# Fitting a nanobody to a Fusobacterium VOC domain-containing protein

An arginine on a target loop stands out at this site, surrounded by side chains from the nanobody's framework and CDR3. Nearby, the target's strands present a patch of aromatic and aliphatic residues. The target is a VOC domain-containing protein from Fusobacterium. Nothing here has been measured: every structure and every effect on binding is a prediction.

Target sequence: MSIQFKLHHNGCAVKNLEKAIKYYVDVMGYEIYIPPFKFEEENIMVCFLKSPNENVLLELIEGIGDKSPIRKYIKQFNGGVYHSCYQVDDIYKAILYLKKYDFIPLKKKIMENDRYIAKYMLTPDNYLIEFIQVKEGNEL

Starting nanobody: EVQLVESGGGLVQAGGSLGLSCSASGLTVSINIMGWYRQAPGKQREFVARIISSGSTKYADTVKGRFTISRDNAKNTVYLQMNSLKPEDTAVYYCSSDQGIYGDYWGQGTLVTVSS

Predicted complex (target, then binder):
Amino acid sequence: MSIQFKLHHNGCAVKNLEKAIKYYVDVMGYEIYIPPFKFEEENIMVCFLKSPNENVLLELIEGIGDKSPIRKYIKQFNGGVYHSCYQVDDIYKAILYLKKYDFIPLKKKIMENDRYIAKYMLTPDNYLIEFIQVKEGNEL
Amino acid sequence: EVQLVESGGGLVQAGGSLGLSCSASGLTVSINIMGWYRQAPGKQREFVARIISSGSTKYADTVKGRFTISRDNAKNTVYLQMNSLKPEDTAVYYCSSDQGIYGDYWGQGTLVTVSS
Repeated sequence: MSIQFKLHHNGCAVKNLEKAIKYYVDVMGYEIYIPPFKFEEENIMVCFLKSPNENVLLELIEGIGDKSPIRKYIKQFNGGVYHSCYQVDDIYKAILYLKKYDFIPLKKKIMENDRYIAKYMLTPDNYLIEFIQVKEGNEL
Repeated sequence: EVQLVESGGGLVQAGGSLGLSCSASGLTVSINIMGWYRQAPGKQREFVARIISSGSTKYADTVKGRFTISRDNAKNTVYLQMNSLKPEDTAVYYCSSDQGIYGDYWGQGTLVTVSS
């Protein structure tokens, strides 16, 4: 059967997380879905906002320190969409399928907790793309 | 430091009721996604219920209509009211908070035993 890809979120690199949250919420009507938190493993501050009219999240990401990949991305491109994440029903089947079409898995291991399983890959054109399997109860 | 502490577990007869509490510190219950999971011996931890900041709730099909998640924002506490309990509900119940793939917070759990 064909694998279905549903846009789950876009990860947007920002220079200042507080300021970005404010204009998405106050101007564009986004709502905070997961409030700001620090993910120390990757030296980032993250916030998830929920679109007012679509069942899609916006992940805002601020880099902490000069070694953050987000800081490197900001220096090169001045900000913007850092990655897109698509939901799939079975991430292991999706990875095998995508490898047949020259998507390249990143060396980072599959990320998993009780709610999600996720994997970063590169498209054939080197766009950073994430795939996520959402476990029961954690659908948008 | 985030801490989630469950209480209220115990032994109850089938058909009975039991209320669980989860006291949170280091995070604010009213703006975080809060949930209950359970794990029976030899099984994987499974979803039970969750409540998001808007107050919207979701339940596993196996507990829908019998269990109710709620919160008291002033006490920074989440509750799980369990009614019409069955032996299959026997498990360690965990309070949790969802931080996406990046992390999650868990309590140590409280044991619920439903005797037939």

That arginine is target R115. Numbering runs sequentially along each chain, without an antibody scheme. Each candidate is built on, and compared with, the reference: the best design so far.

## 1. R50L, D98K and I101K

Binder R50 in CDR2 only grazes target G137 and E139. In CDR3, D98 forms a salt bridge with target R115 and hydrogen-bonds to Y116, while binder I101 rests against target M111, E112, Y116 and A118. Our model estimates that these mutations together greatly diminish binding.

No reliable pose emerges. One lysine may repel R115 and the other may suit its largely nonpolar surroundings poorly, but the effects cannot be separated.

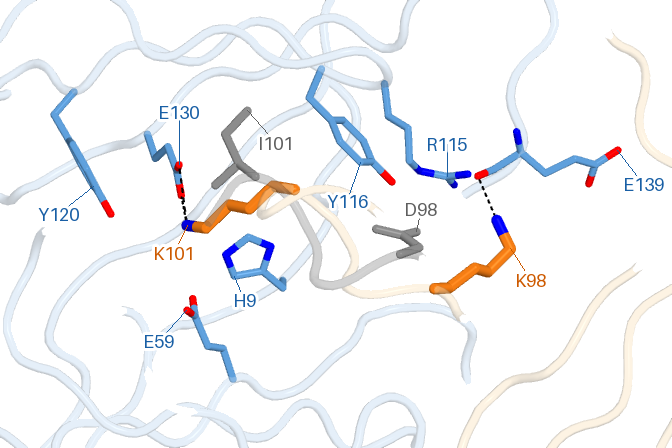
I101K and D98K with target residues including R115, Y116 and Y120; old side chains are gray, new ones orange and target residues blue. In every panel, a dashed line is a polar contact in that particular model; only those that persist from model to model count as bonds in the text.

## 2. I31Y

Binder I31 in CDR1 leans on target P35. The complex bearing I31Y is likely far looser than the reference complex.

The candidate cannot be placed with confidence. Tyrosine often stacks well on proline, so perhaps the difficulty is room for the larger ring.

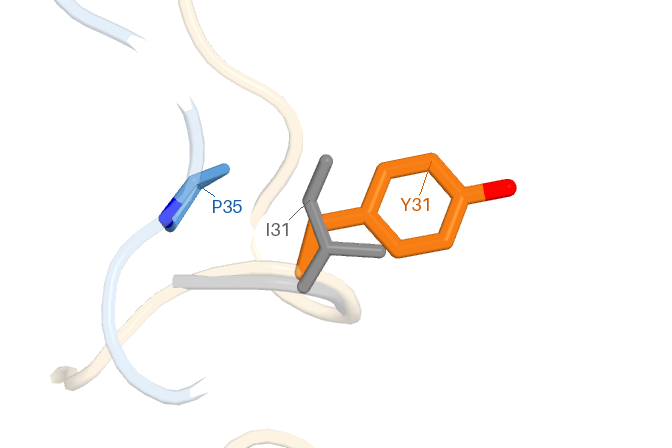
I31Y beside target P35, with the candidate laid onto the earlier pose.

## 3. N32R

The next binder residue, N32, also touches target P35. Introduced into this binder, N32R is predicted to be a major setback for binding.

There is no dependable pose to inspect. A long, charged side chain may be a poor replacement for a compact, neutral one against proline.

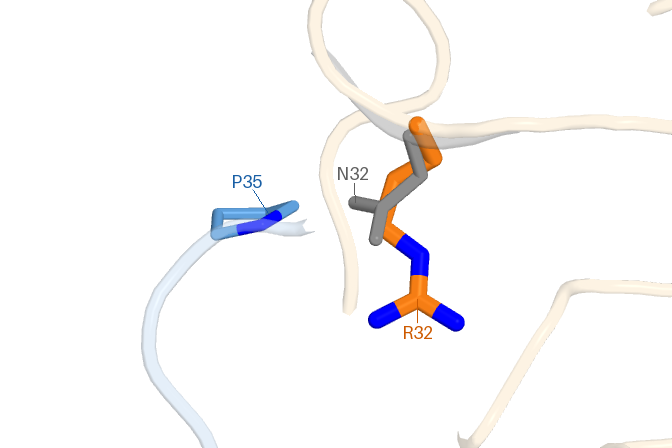
N32R beside target P35, overlaid on the earlier pose.

## 4. Y102I

Binder Y102 in CDR3 nestles among target F37, F39, I44, V46 and F48 and hydrogen-bonds to E59. Our model estimates that Y102I sharply weakens binding.

The binding geometry becomes uncertain. Isoleucine is hydrophobic but has neither ring nor hydroxyl, suggesting that this pocket needs tyrosine's shape, its hydrogen bond, or both.

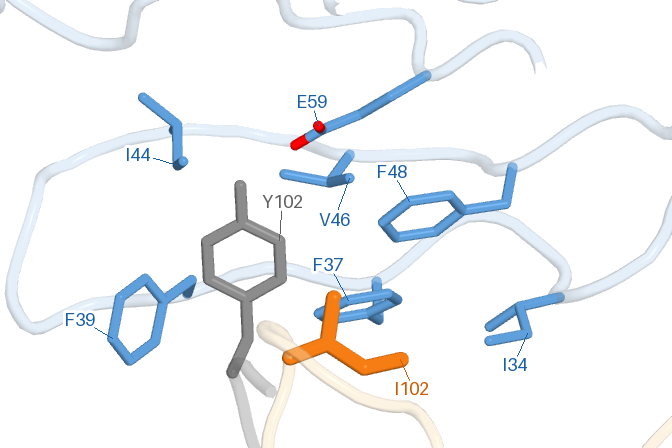
Y102I on the earlier pose, among target F37, F39, F48 and E59.

## 5. I33P, I52L and Q99R

Binder I33 in CDR1 contacts target Y33 and I34, binder I52 in CDR2 has no steady partner, and Q99 in CDR3 lies against target F37. The complex with all three mutations is likely tighter, and this candidate replaces the starting design as the reference.

P33 keeps the contact with target I34, L52 picks up target Y33, and R99 stays on F37. Leucine's different branching may help it reach the ring, though no mutation can be credited alone. The gain comes despite binder K58 losing its hydrogen bond to the target E139 backbone and binder D98 letting go of target Y116.

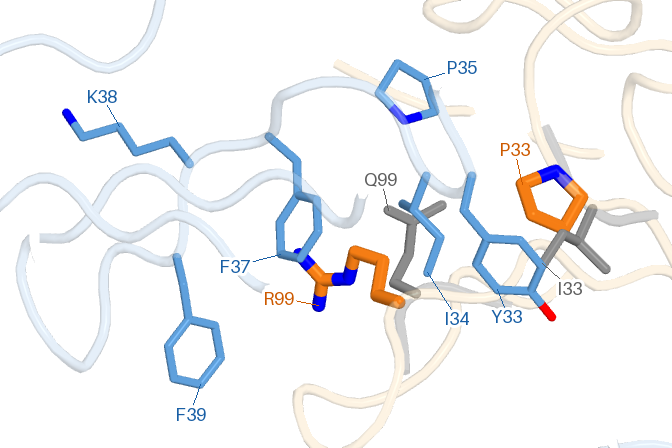
Q99R and I33P with target Y33, I34, P35 and F37.

## 6. P33Y

Binder P33 sits against target I34. In this background, P33Y is a predicted setback for binding, so proline stays.

The tyrosine reaches target R115, N138 and L140 instead, hydrogen-bonding to the arginine. Other contacts appear too, but binder I31 and N32 leave target P35, and binder F47 leaves target E136. The new interactions apparently do not repay this rearrangement.

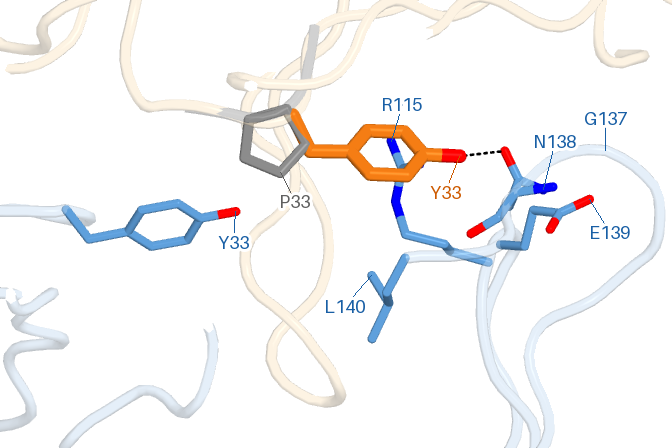
P33Y with target R115, N138 and L140, the old binder laid onto the new pose.

## 7. D98Y, Y102M and D104Y

Binder D98 and D104 both form salt bridges with target R115, while binder Y102 occupies the aromatic pocket. Our model estimates that replacing all three greatly reduces binding.

No convincing pose results. Removing both carboxylates from the arginine could be costly, as could losing the ring and hydroxyl at 102; their shares are unknown.

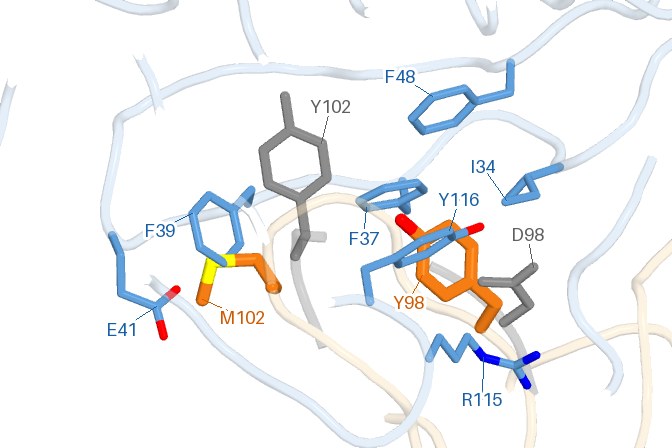
Y102M and D98Y on the earlier pose, with target F37, F39, F48 and R115.

## 8. D98Q, Y102D and G103Y

Binder D98 pairs with target R115, binder Y102 reaches target E59 in the pocket, and binder G103 just brushes target N113. The complex with these mutations is likely much looser than with the reference.

Its arrangement is unresolved. Aspartate at 102 would bring negative charge among hydrophobic residues and close to E59, a plausible penalty, although either other mutation may contribute.

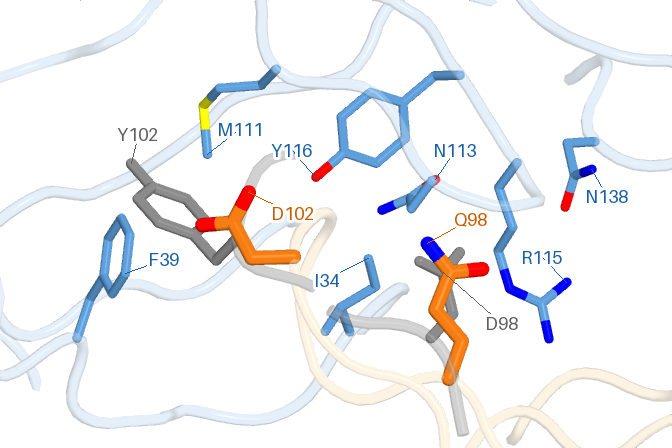
Y102D and D98Q with target F39, N113, R115 and Y116.

## 9. P33I, L52T and G103F

Binder P33 and L52 touch target I34 and Y33 respectively, and binder G103 lies at the edge of target N113. Together, these mutations are expected to be a severe setback for binding.

No trustworthy contacts can be read. The starting design accommodates isoleucine at 33, so suspicion falls more on shortening residue 52 or replacing the flexible glycine, though neither is tested alone.

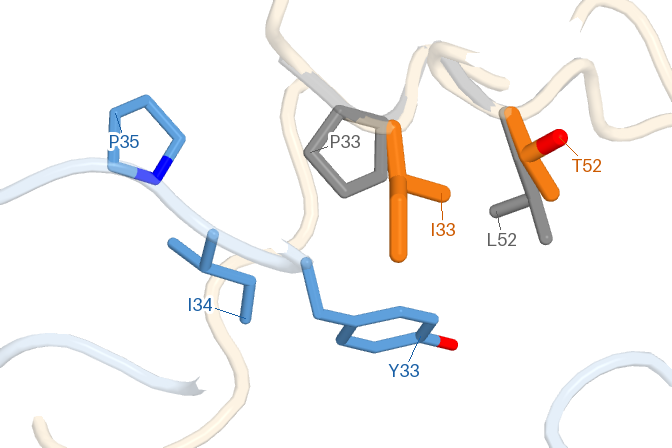
P33I and L52T superposed on the earlier pose beside target Y33, I34 and P35.

## 10. G100M

Binder G100 in CDR3 hydrogen-bonds through its backbone to target N113. Our model estimates that G100M boosts binding, and the mutation joins the reference.

Methionine preserves that bond and settles against target H8, Y33, I34, F48 and Y116. Binder D98 also regains its packing and hydrogen bond with Y116. The flexible, nonpolar side chain probably fills space that glycine leaves empty.

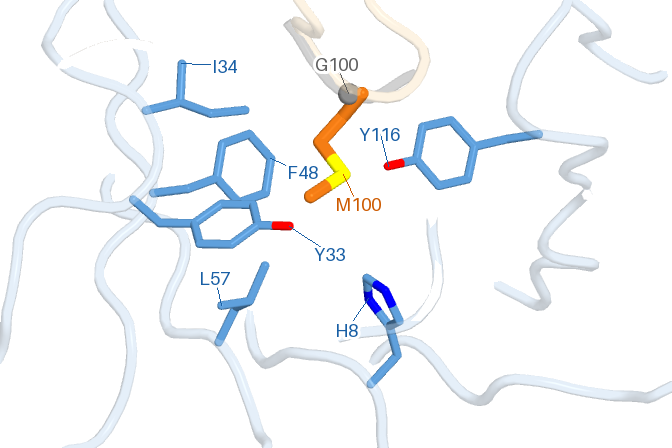
G100M among target H8, Y33, I34, F48, L57 and Y116.

## 11. L52Y

Binder L52 rests on target Y33. The complex bearing L52Y is likely looser than with the reference, which keeps its leucine.

The new ring leaves Y33 and only skims target G137 and E139. Binder Y37 and S96 lose interactions with target R115, and binder K58 loses its salt bridge to E139. The extra bulk seems to disturb the interface well beyond CDR2.

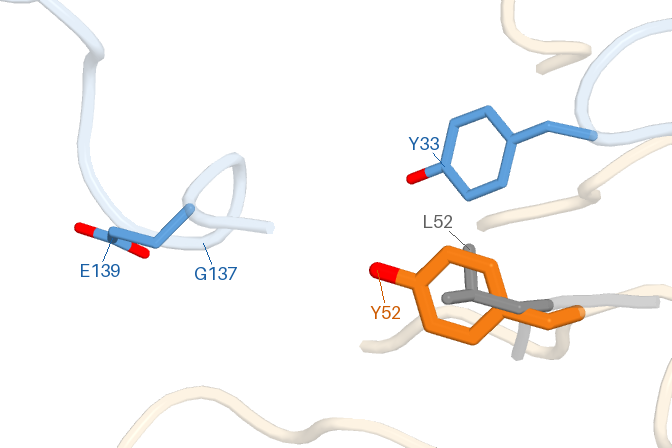
L52Y with target Y33, G137 and E139.

## 12. S97T

Binder S97 in CDR3 makes only marginal contact with target R115. Introduced here, S97T is a large predicted setback for binding.

Threonine actually gains a backbone hydrogen bond to R115, so the contacts do not explain the result.

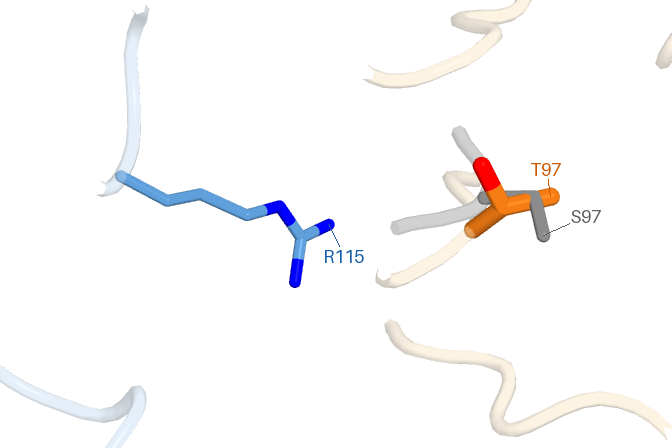
S97T beside target R115.

## 13. D98E

Binder D98 lies against target R115 and Y116, with a salt bridge to the first and a hydrogen bond to the second. Our model estimates that D98E strongly diminishes binding.

Glutamate keeps the hydrogen bond and touches target I34 and R115, but the salt bridge and the packing on Y116 disappear. With charge unchanged, the extra methylene probably spoils the local fit.

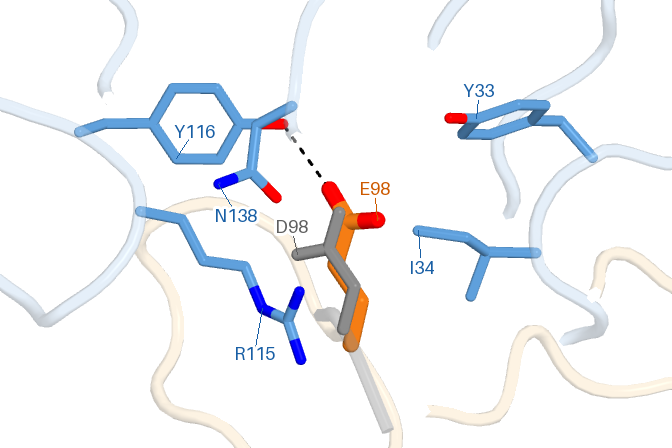
D98E with target I34, R115 and Y116.

## 14. N32Y, I101H and Y102S

Binder N32 meets target P35, binder I101 covers target M111, Y116 and A118, and binder Y102 fills the aromatic pocket. The complex carrying these mutations is likely far looser than with the reference.

The model settles on no clear pose. Serine would leave much of the pocket empty, consistent with the other replacements of Y102, but the accompanying mutations could also matter.

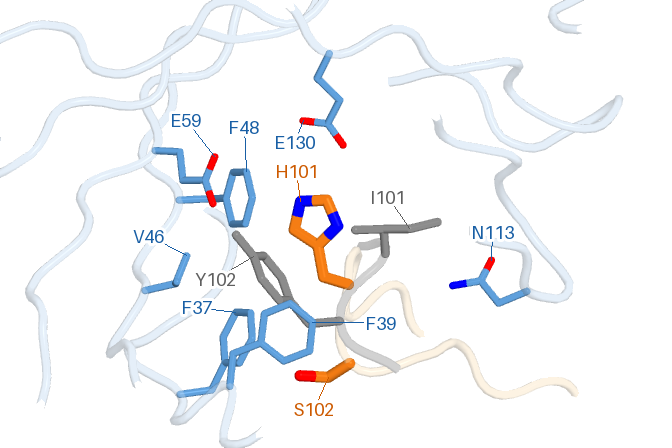
I101H and Y102S with target F37, F39, F48, E59 and N113.

## 15. S96F

Binder S96, at the base of CDR3, hydrogen-bonds to target R115. In this binder, S96F is computed to be a major setback for binding.

Phenylalanine has no hydroxyl and hardly engages the arginine. In the framework, Y37 loses its bond to target N138 and F47 leaves target E136 and G137, although binder R45 gains a salt bridge to E136. The ring may be displacing this face of the nanobody.

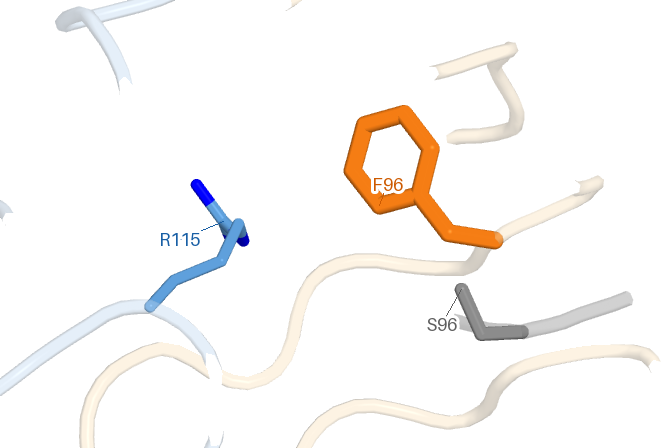
S96F beside target R115.

## 16. D104E

Binder D104 in CDR3 lies against target R115 and forms a salt bridge with it. Our model estimates that D104E strengthens binding, making this candidate the reference.

Glutamate retains the bridge, contacts target N113 and D114, and hydrogen-bonds to the D114 backbone. Its longer reach apparently outweighs both the nearby negative charge of D114 and the loss of binder D98's salt bridge to R115.

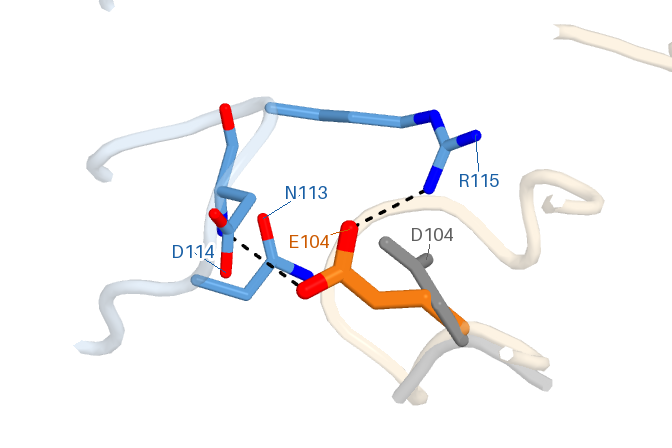
D104E with target N113, D114 and R115.

## What this target wants from a binder

The best design carries I33P, I52L, Q99R, G100M and D104E, and is predicted to bind far better than the start, with a confidently modelled interface.

Final nanobody: EVQLVESGGGLVQAGGSLGLSCSASGLTVSINPMGWYRQAPGKQREFVARILSSGSTKYADTVKGRFTISRDNAKNTVYLQMNSLKPEDTAVYYCSSDRMIYGEYWGQGTLVTVSS

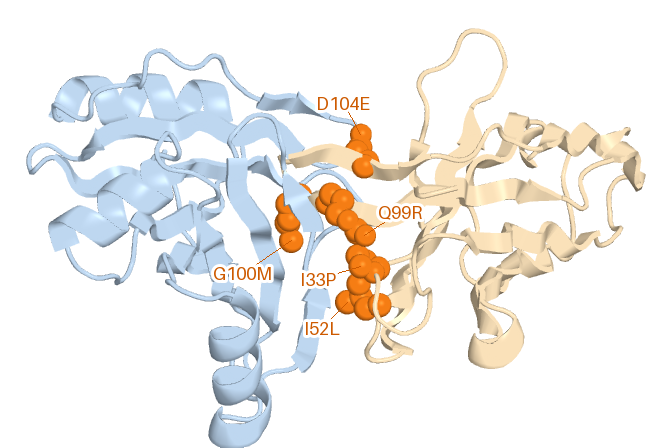
The whole final complex, with the target pale blue, the binder pale orange and side chains that differ from the start as orange spheres.

The predictions favor a CDR3 that fills the target's hydrophobic patch: tyrosine at 102, with its ring among the phenylalanines and its hydroxyl at target E59, and methionine at 100. Binder I101 adds nonpolar contact with target M111, though it is never changed alone.

Around target R115, they favor polar side chains of the right length: serines at binder 96 and 97, aspartate at 98 and glutamate at 104. The same aspartate-to-glutamate mutation has opposite predicted effects at 98 and 104, so charge alone is a poor guide.

Along target Y33 to F37, they favor keeping binder I31 and N32, with P33, L52 and R99 supported as a group. Framework Y37, R45, F47 and W106 complete the interface against the target's loops, but remain untested.

The predictions argue against tyrosine at binder 31, 33 or 52, arginine at 32, extra bulk at 96 to 98, and giving up the ring at 102. Large residues at 103 are also suspect, though that evidence comes only from combined mutations.